Substitutions in a minibinder against a DUF222 protein

The target is a DUF222 domain-containing protein from Agromyces.

Target sequence: MSERPPVRSATDALLEASALWILGDSPPGFLVDAAVEATVAGLDSPALHELAGMSDADSPWDLREALGRALVELDASVPDPRDPATLQLALRELAAQFLHERISIRELVDRARSVIDEGAGTPHEAEALLAAGEALDAGRITAHQAQLDALDWAAGLTRA

Starting minibinder: MRRRSEEDEFLDWLIAELLRELRQAYEEYKYYRRRRDRAAARYYRRRIRFLARVLFRAVRRRAA

Predicted structure:
């Protein structure tokens, strides 16, 4: 039996984290964590190693420069916030963070709303999650049911 | 003109060691996060940050 993780390549994971950072209104901690994860996964890029050692004390410009160099070294491009594909990448990263229990359902819904506001268009892929968040806020479903709905949403998004 | 040196060989070795230690610290962090051991998870998160900063400095020095 294969023991390989089925979800995504290390470069794809870094691109998803990059997209979320570019669209999100969040501190750089998740981006730096993604650089650490990519390094641990074996991506061999000096700029990636530099990014992994940066922090919220570094300017967003310096973080963006290190990220750009890392992505070039890995034969990838920095996600463009005007590209609808960038919102898709950001939602996949949020789904991954939720599946790995790094964020709560409240954080997931709040950040999904935020990136949809910042990104290009309104993705149909987020409709089920947003509906679950609204139903939870209104008291129409329990926290347990909302958790199950969000897990189903996240699994469906990462399966494609 | 870039010149190879014993320092470059040492830095290459150091970067490799830091990457190994970083991987180990990251696995410990994930383990204790999953177990909800907040004190241990916090310890390994700080260790990850320390190792990543040393790695950053080593990489910068190697490129100079």
């Amino acid at each position: 039996m294969s023991e390989r993780p089925p979800v995504r390549s290390a470069t794809d994971a870094l691109l998803e984290a990059s997209a979320l950072w570019i669209l999100g209104d969040s501190p750089p901690g998740f981006l730096v964590d993604a650089a650490v994860e990519a390094t641990v996964a074996g991506l061999d890029s000096p700029a990636l190693h530099e990014l992994a050692g940066m922090s919220d004390a570094d300017s967003p410009w310096d973080l963006r420069e290190a990220l750009g160099r890392a992505l070039v070294e890995l034969d990838a491009s920095v996600p463009d916030p005007r590209d609808p594909a960038t919102l898709q990448l950001a939602l996949r990263e949020l789904a991954a963070q939720f599946l790995h229990e790094r964020i709560s359902i409240r954080e997931l819904v709040d950040r999904a709303r935020s990136v949809i506001d910042e990104g290009a268009g309104t993705p149909h892929e987020a409709e089920a999650l947003l509906a679950a968040g609204e139903a939870l806020d209104a008291g129409r479903i329990t926290a347990h049911q909302a958790q199950l709905d969000a897990l189903d949403w996240a699994a469906g998004l990462t399966r494609a | 003109m870039r010149r190879r040196s014993e320092e470059d060989e040492f830095l290459d070795w150091l970067i490799a060691e830091l990457l190994r230690e970083l991987r180990q610290a990251y696995e410990e962090y994930k383990y204790y996060r999953r177990r909800r051991d907040r004190a241990a998870a916090r310890y390994y998160r700080r260790r990850i940050r320390f190792l990543a900063r040393v790695l950053f400095r080593a990489v910068r020095r190697r490129a100079a």

Nothing here was measured: all structures and effects on binding are computed predictions.

Q: Step 1 makes the substitution K30R in the binder's first helix. What happens?

A: Predicted affinity rises sharply, and this design becomes the reference, the best so far and the basis for further substitutions. Neither lysine nor arginine holds a steady contact with the target here. Elsewhere, binder F56 gains packing against target M54, but the contacts do not explain so large an effect.

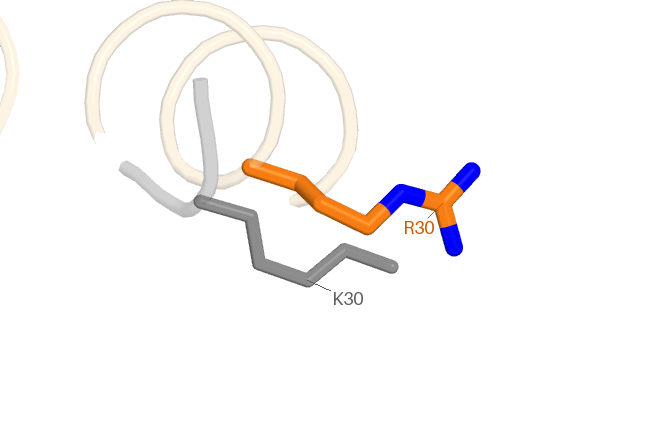
K30R, with the old side chain gray and the new one orange; target residues, blue in close-ups, are too distant to be drawn here. Throughout, dashed lines are the polar contacts of just the one model drawn; the discussion ignores those that don't recur across predictions.

Q: Step 2 puts R36P in the loop between the binder's helices. What is the effect?

A: It is predicted to impair binding severely and is dropped. The arginine forms a salt bridge with target E101, whereas proline finds no lasting partner. Binder R49, F56 and R60 also lose contacts, so proline's restricted backbone may disturb how the second helix sits.

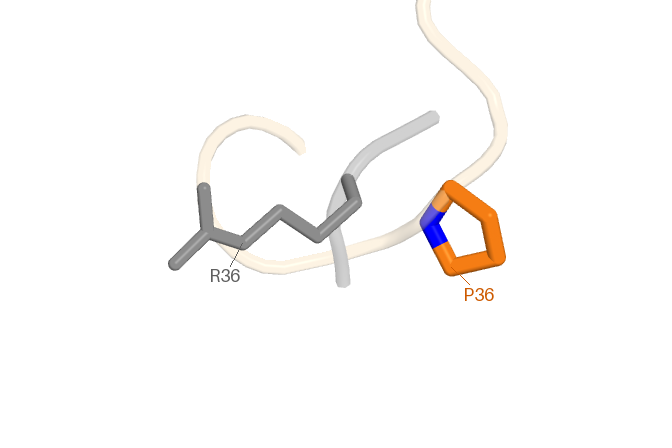
R36P, with the old binder laid onto the new pose and no target residue near enough to draw.

Q: How does L22V+R33Q+A52S fare in step 3?

A: It scores far below the reference. Binder position 22 loses its faint touch on target T39, and position 33 gives up a hydrogen bond to the backbone of target H100. The new serine packs against target A52, but binder R49 loses its hydrogen bonds to the backbone of target A52 and M54. No single substitution can be blamed.

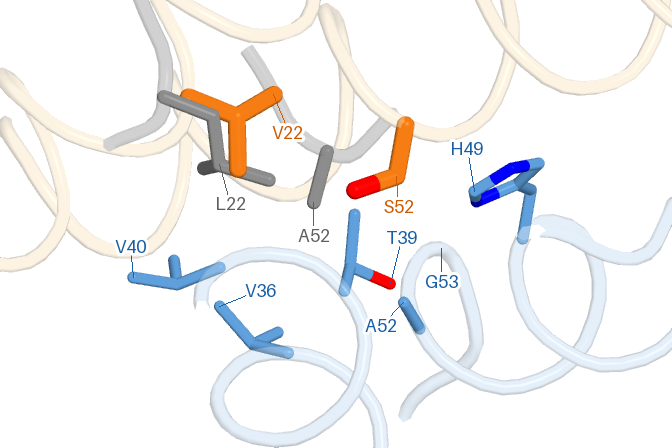
A52S and L22V, with target V36, T39, V40, H49, A52 and G53.

Q: Step 4 changes the first helix with R23I+Y26V+R33N. What follows?

A: Computed binding goes down steeply. In the reference, binder R23 rests on target V40, Y26 covers target E37 and V40, and R33 reaches target H100. None of the shorter replacements keeps a steady contact, and the binder sits differently, perhaps because this helix has lost its hold.

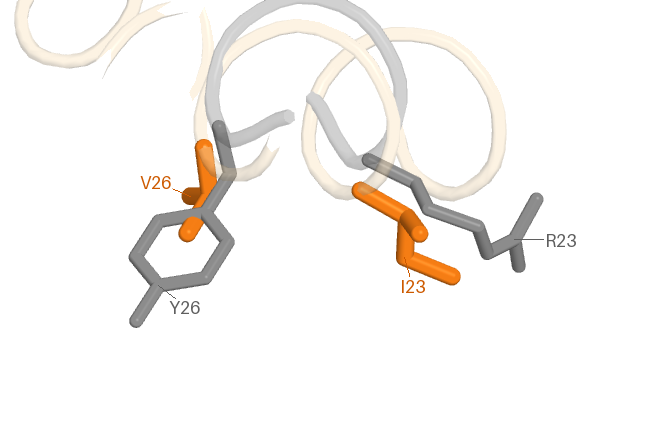
Y26V and R23I, with the old binder laid onto the new pose and no target residue in drawing range.

Q: What does L55H, in the second helix, do in step 5?

A: It is predicted to be strongly deleterious. Histidine packs against target H49 just as leucine does, so that contact does not explain the result. The cost may be indirect: binder L19 moves from target H49 to T39, and binder R49 loses its hydrogen bonds to the target backbone.

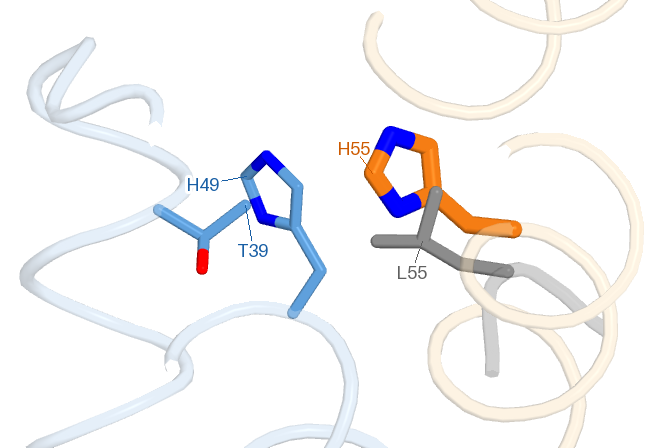
L55H beside target T39 and H49.

Q: Step 6 alters both helices with Y26H+R33Y+R53H. How does it compare?

A: Predicted affinity falls a long way. Binder H26 keeps the packing on target V40 but not on E37, and Y33 does not replace the bond to target H100. Binder R53 donates a hydrogen bond to the backbone of target G53, which the shorter histidine only grazes. Any of these losses could contribute.

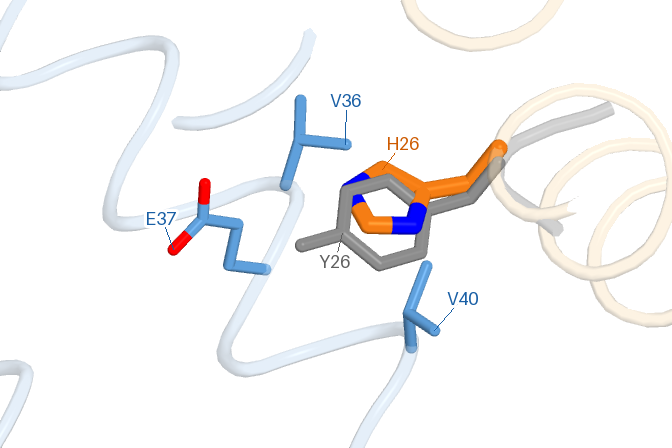
Y26H with target V36, E37 and V40.

Q: What comes of Y26R+R33Q+V59S in step 7?

A: The variant scores far below the reference. It cannot be placed reliably on the target, so its contacts are unknown. The substitutions remove the tyrosine lying on target E37 and V40, the arginine bonded to target H100, and the valine against target P46, H49 and E50.

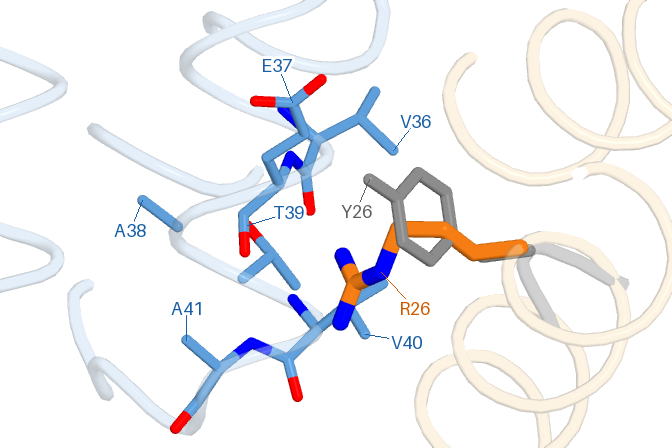
Y26R, with the variant laid onto the earlier design's pose beside target residues V36 to A41.

Q: Step 8 tries L19T+R33Q+F56Y. What is the result?

A: The combination is predicted to impair binding greatly. Binder position 19 loses target H49, and Q33 merely brushes target R102. The ring at binder position 56 moves from target E50, G53 and M54 to P46, H49 and E50. The whole binder shifts, and its R49 lets go of the target backbone, so the new packing apparently fails to cover the losses.

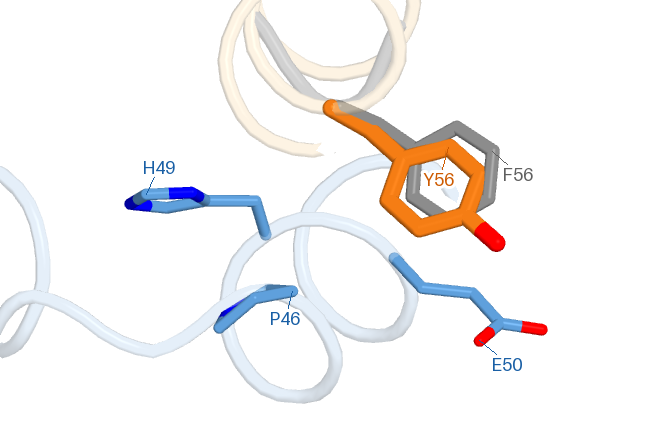
F56Y with target P46, H49 and E50, the old binder laid onto the new pose.

Q: In step 9, how does R45H in the second helix affect the design?

A: Computed binding goes down. The arginine's salt bridge with target D33 becomes a hydrogen bond from histidine, which is mostly uncharged and may suit this acid less well. Binder R49 also switches from the target backbone to target V32 and D33, so the cost may depend on the surroundings.

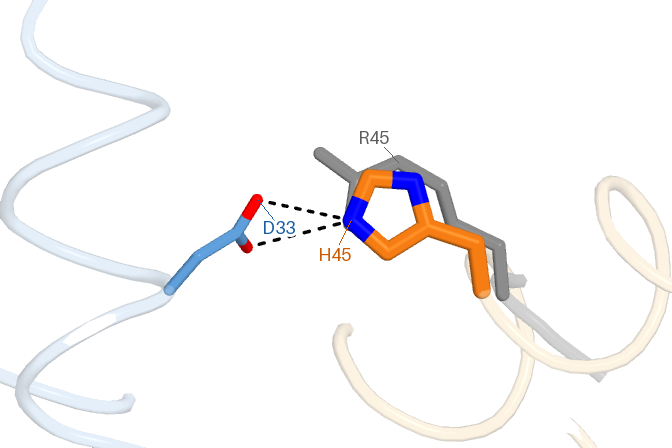
R45H next to target D33.

Q: Step 10 introduces I48V+R49E+R60W along the second helix. What happens?

A: Predicted affinity falls sharply. Binder V48 still packs on target V36, but E49 only skims target G53, M54 and S55, and W60 loses the arginine's contact with target E50. The pose shifts. Glutamate cannot donate arginine's hydrogen bonds to backbone carbonyls and brings negative charge to an acidic surface, a plausible cause that this step does not isolate.

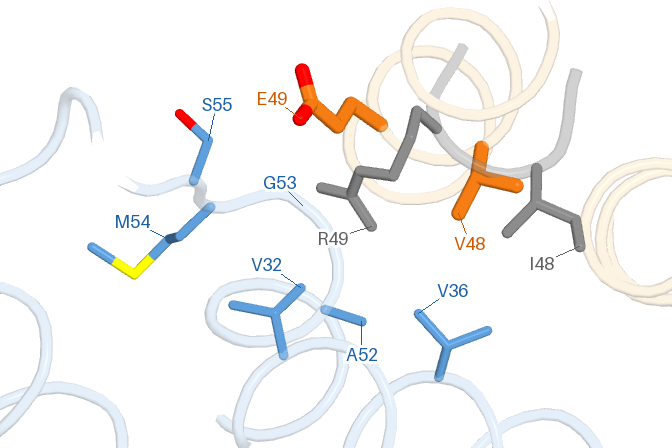
R49E and I48V, with target V32, V36, A52, G53, M54 and S55.

Q: Where does Y26L+R33I+F56H leave the design in step 11?

A: It scores far below the reference. Leucine preserves the packing on target E37 and V40, while isoleucine loses the bond to target H100. Binder H56 touches target H49 and E50 but leaves G53 and M54. A smaller, more polar ring may cover this patch poorly, although binder L19, R49 and R60 lose contacts too.

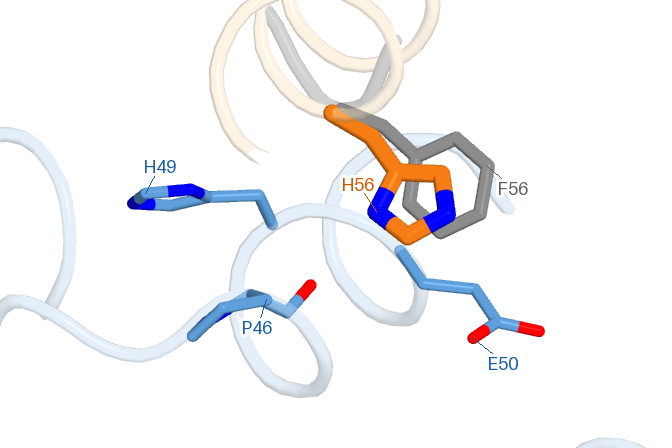
F56H with target P46, H49 and E50, the old binder laid onto the new pose.

Q: Step 12 combines L19A+Y26S+R49K. What is the effect?

A: The set is predicted to be highly deleterious. No dependable pose emerges, so only the old contacts offer clues. Alanine and serine remove bulk that lies against target H49, E37 and V40. Lysine keeps the charge of binder R49 but lacks the branched guanidinium group suited to bridging the backbone of target A52 and M54.

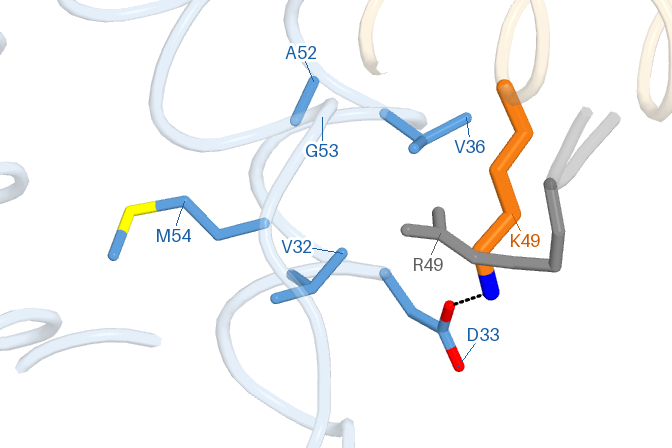
R49K with target V32, D33, V36, A52, G53 and M54.

Q: What does L22F, in the first helix, do in step 13?

A: It is predicted to impair binding. Leucine makes only glancing contact with target V36, T39 and V40, and phenylalanine packs against them all. However, binder L19 loses target H49, binder R49 its bond to target A52, and binder F56 its packing on target G53. Filling one space seems to unsettle the fit elsewhere.

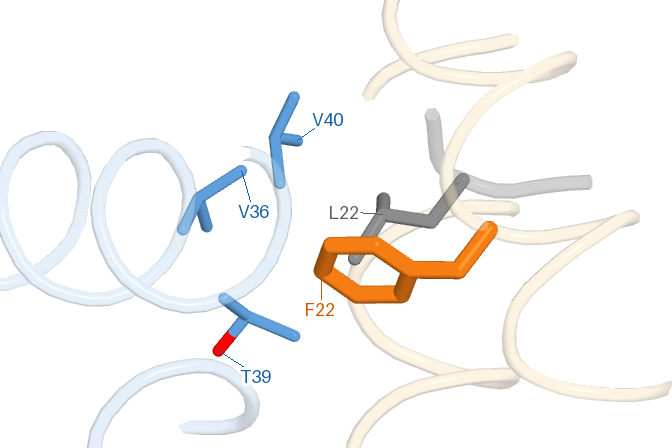
L22F with target V36, T39 and V40.

Q: Step 14 applies R33E+I48T+F56W. How does it fare?

A: Predicted affinity rises, and these substitutions join K30R in the new reference. Binder position 33 trades its bond to target H100 for a salt bridge with target R102. Threonine keeps the packing on target V36, and tryptophan lies on target H49 and E50 in place of phenylalanine's E50, G53 and M54.

Binder R30 now pairs with target E37, despite also nearing the positive R102, and binder R45 pairs with target D56. Better charge matching may outweigh the contacts lost by binder L19 and R49, but the credit belongs to the set.

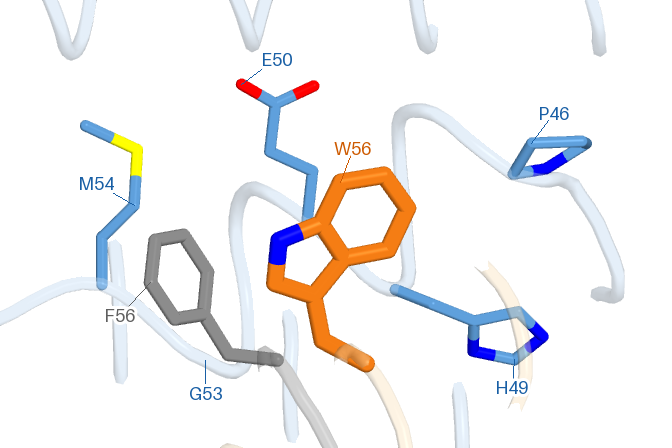
F56W with target P46, H49, E50, G53 and M54.

Q: What follows from Y29W+R42A+L55H in step 15?

A: Computed binding goes up, making this the reference. Binder position 29 exchanges a hydrogen bond to target R102 for packing on target D33, while position 42 has no steady contact before or after. Binder H55 stays on target H49, and W56 extends to target P46. L55H, strongly deleterious alone in the step 5 prediction, is thus carried forward. Its new neighbour W56 may accommodate it, or the other substitutions may offset its cost.

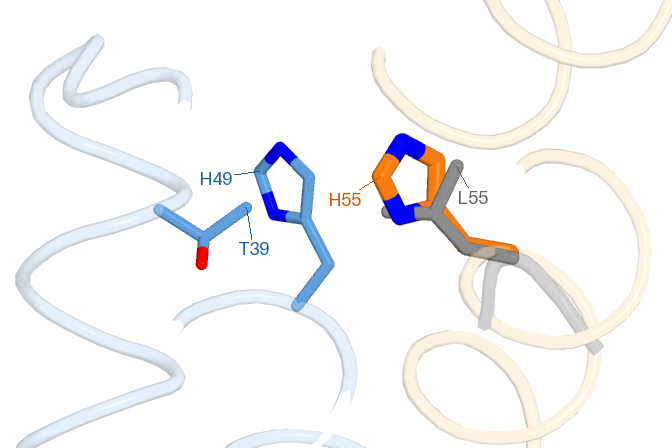
L55H with target T39 and H49.

Q: Step 16 places L19P+R23K+E33G in the first helix. What is the result?

A: Predicted affinity falls steeply. Proline loses leucine's light touch on target T39, lysine packs on target V40 without arginine's hydrogen bond to its backbone, and glycine removes the salt bridge to target R102. Proline and glycine also tend to destabilize helices, which may add to the damage.

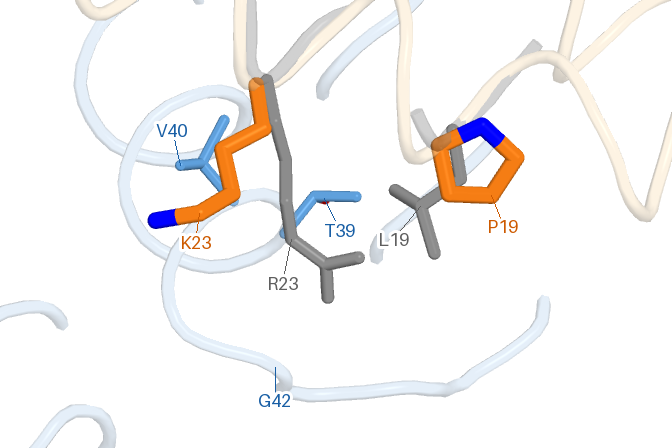
R23K and L19P, with target T39, V40 and G42.

Q: How does R23Q+Y26A+R45H compare in step 17?

A: It is predicted to be roughly neutral, and the reference stays. Glutamine preserves both the packing and the backbone hydrogen bond at target V40. Alanine leaves target E37 and hardly reaches V40. Histidine replaces salt bridges to target D33 and D56 with a hydrogen bond and packing on D33, and binder E33 loses its salt bridge. The contacts do not explain why this costs so little, but neither binder Y26 nor R45 appears indispensable here.

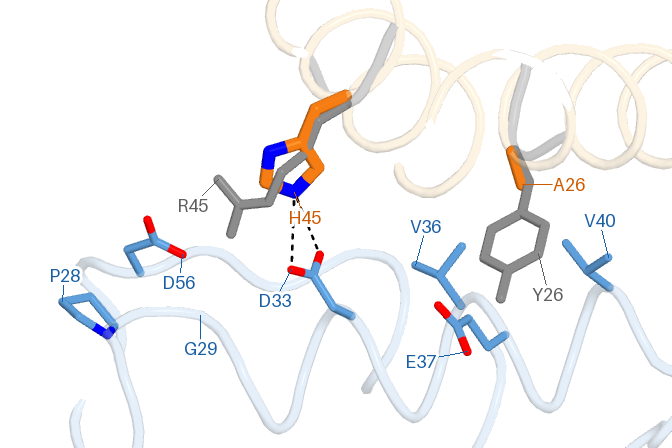
R45H and Y26A, with target P28, G29, D33, V36, E37, V40 and D56.

Q: Step 18 tests Y26R+R30W+R49L. What happens?

A: The variant scores far below the reference. Its placement is too uncertain to assign contacts. In the reference, binder Y26 and R30 both engage target E37, while binder R49 forms salt bridges with target D33 and D56, packs on V32 and bonds to the backbone of G29. Tryptophan and leucine cannot supply those charge pairs, which probably contributes.

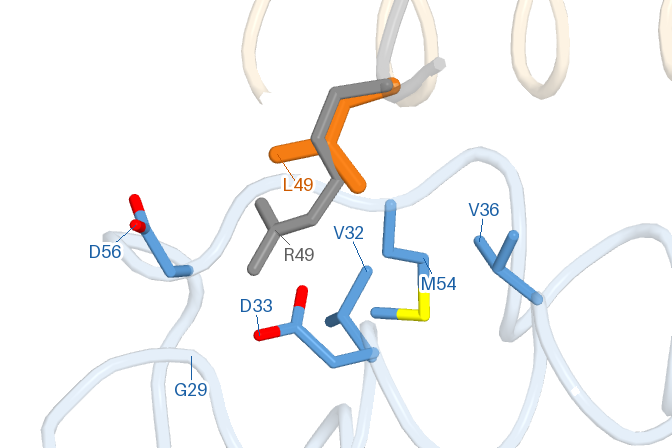
R49L with target G29, V32, D33, V36, M54 and D56.

The best design overall comes from step 15 and carries Y29W+K30R+R33E+R42A+I48T+L55H+F56W. Its predicted binding is far better than that of the start, and its interface is modelled with confidence.

Final minibinder: MRRRSEEDEFLDWLIAELLRELRQAYEEWRYYERRRDRAAAAYYRRRTRFLARVHWRAVRRRAA

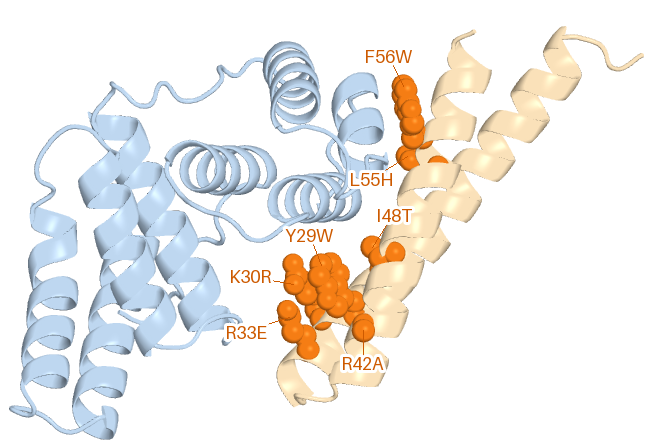
The final complex, with the target pale blue, the binder pale orange and side chains that differ from the start as orange spheres.

The predictions favor a binder that matches this target's charges: arginines at binder positions 45 and 49 facing target D33 and D56, arginine at 30 facing target E37, and glutamate at 33 facing target R102. Only R30 has its benefit isolated. Every variant replacing binder R49 fares much worse, even with lysine, though always alongside other substitutions. Binder R45 and Y26 can be replaced in at least one setting.

For packing, the predictions favor leucine at binder position 22 and a long hydrogen-bond donor at 23, both against target V40, with Y26 alongside and W29 on target D33. On the second helix, binder A52 meets target A52, while H55, the large aromatic W56 and V59 gather around target H49.

They disfavor proline in the binder's loop and, within combinations, helix-breaking residues in the first helix, an acidic or hydrophobic residue at 49, and stripping the contacts at 23, 26 and 33 together. Extra bulk at 22 is also disfavored even though it adds local packing, so each substitution is best judged by its effect on the whole modelled interface.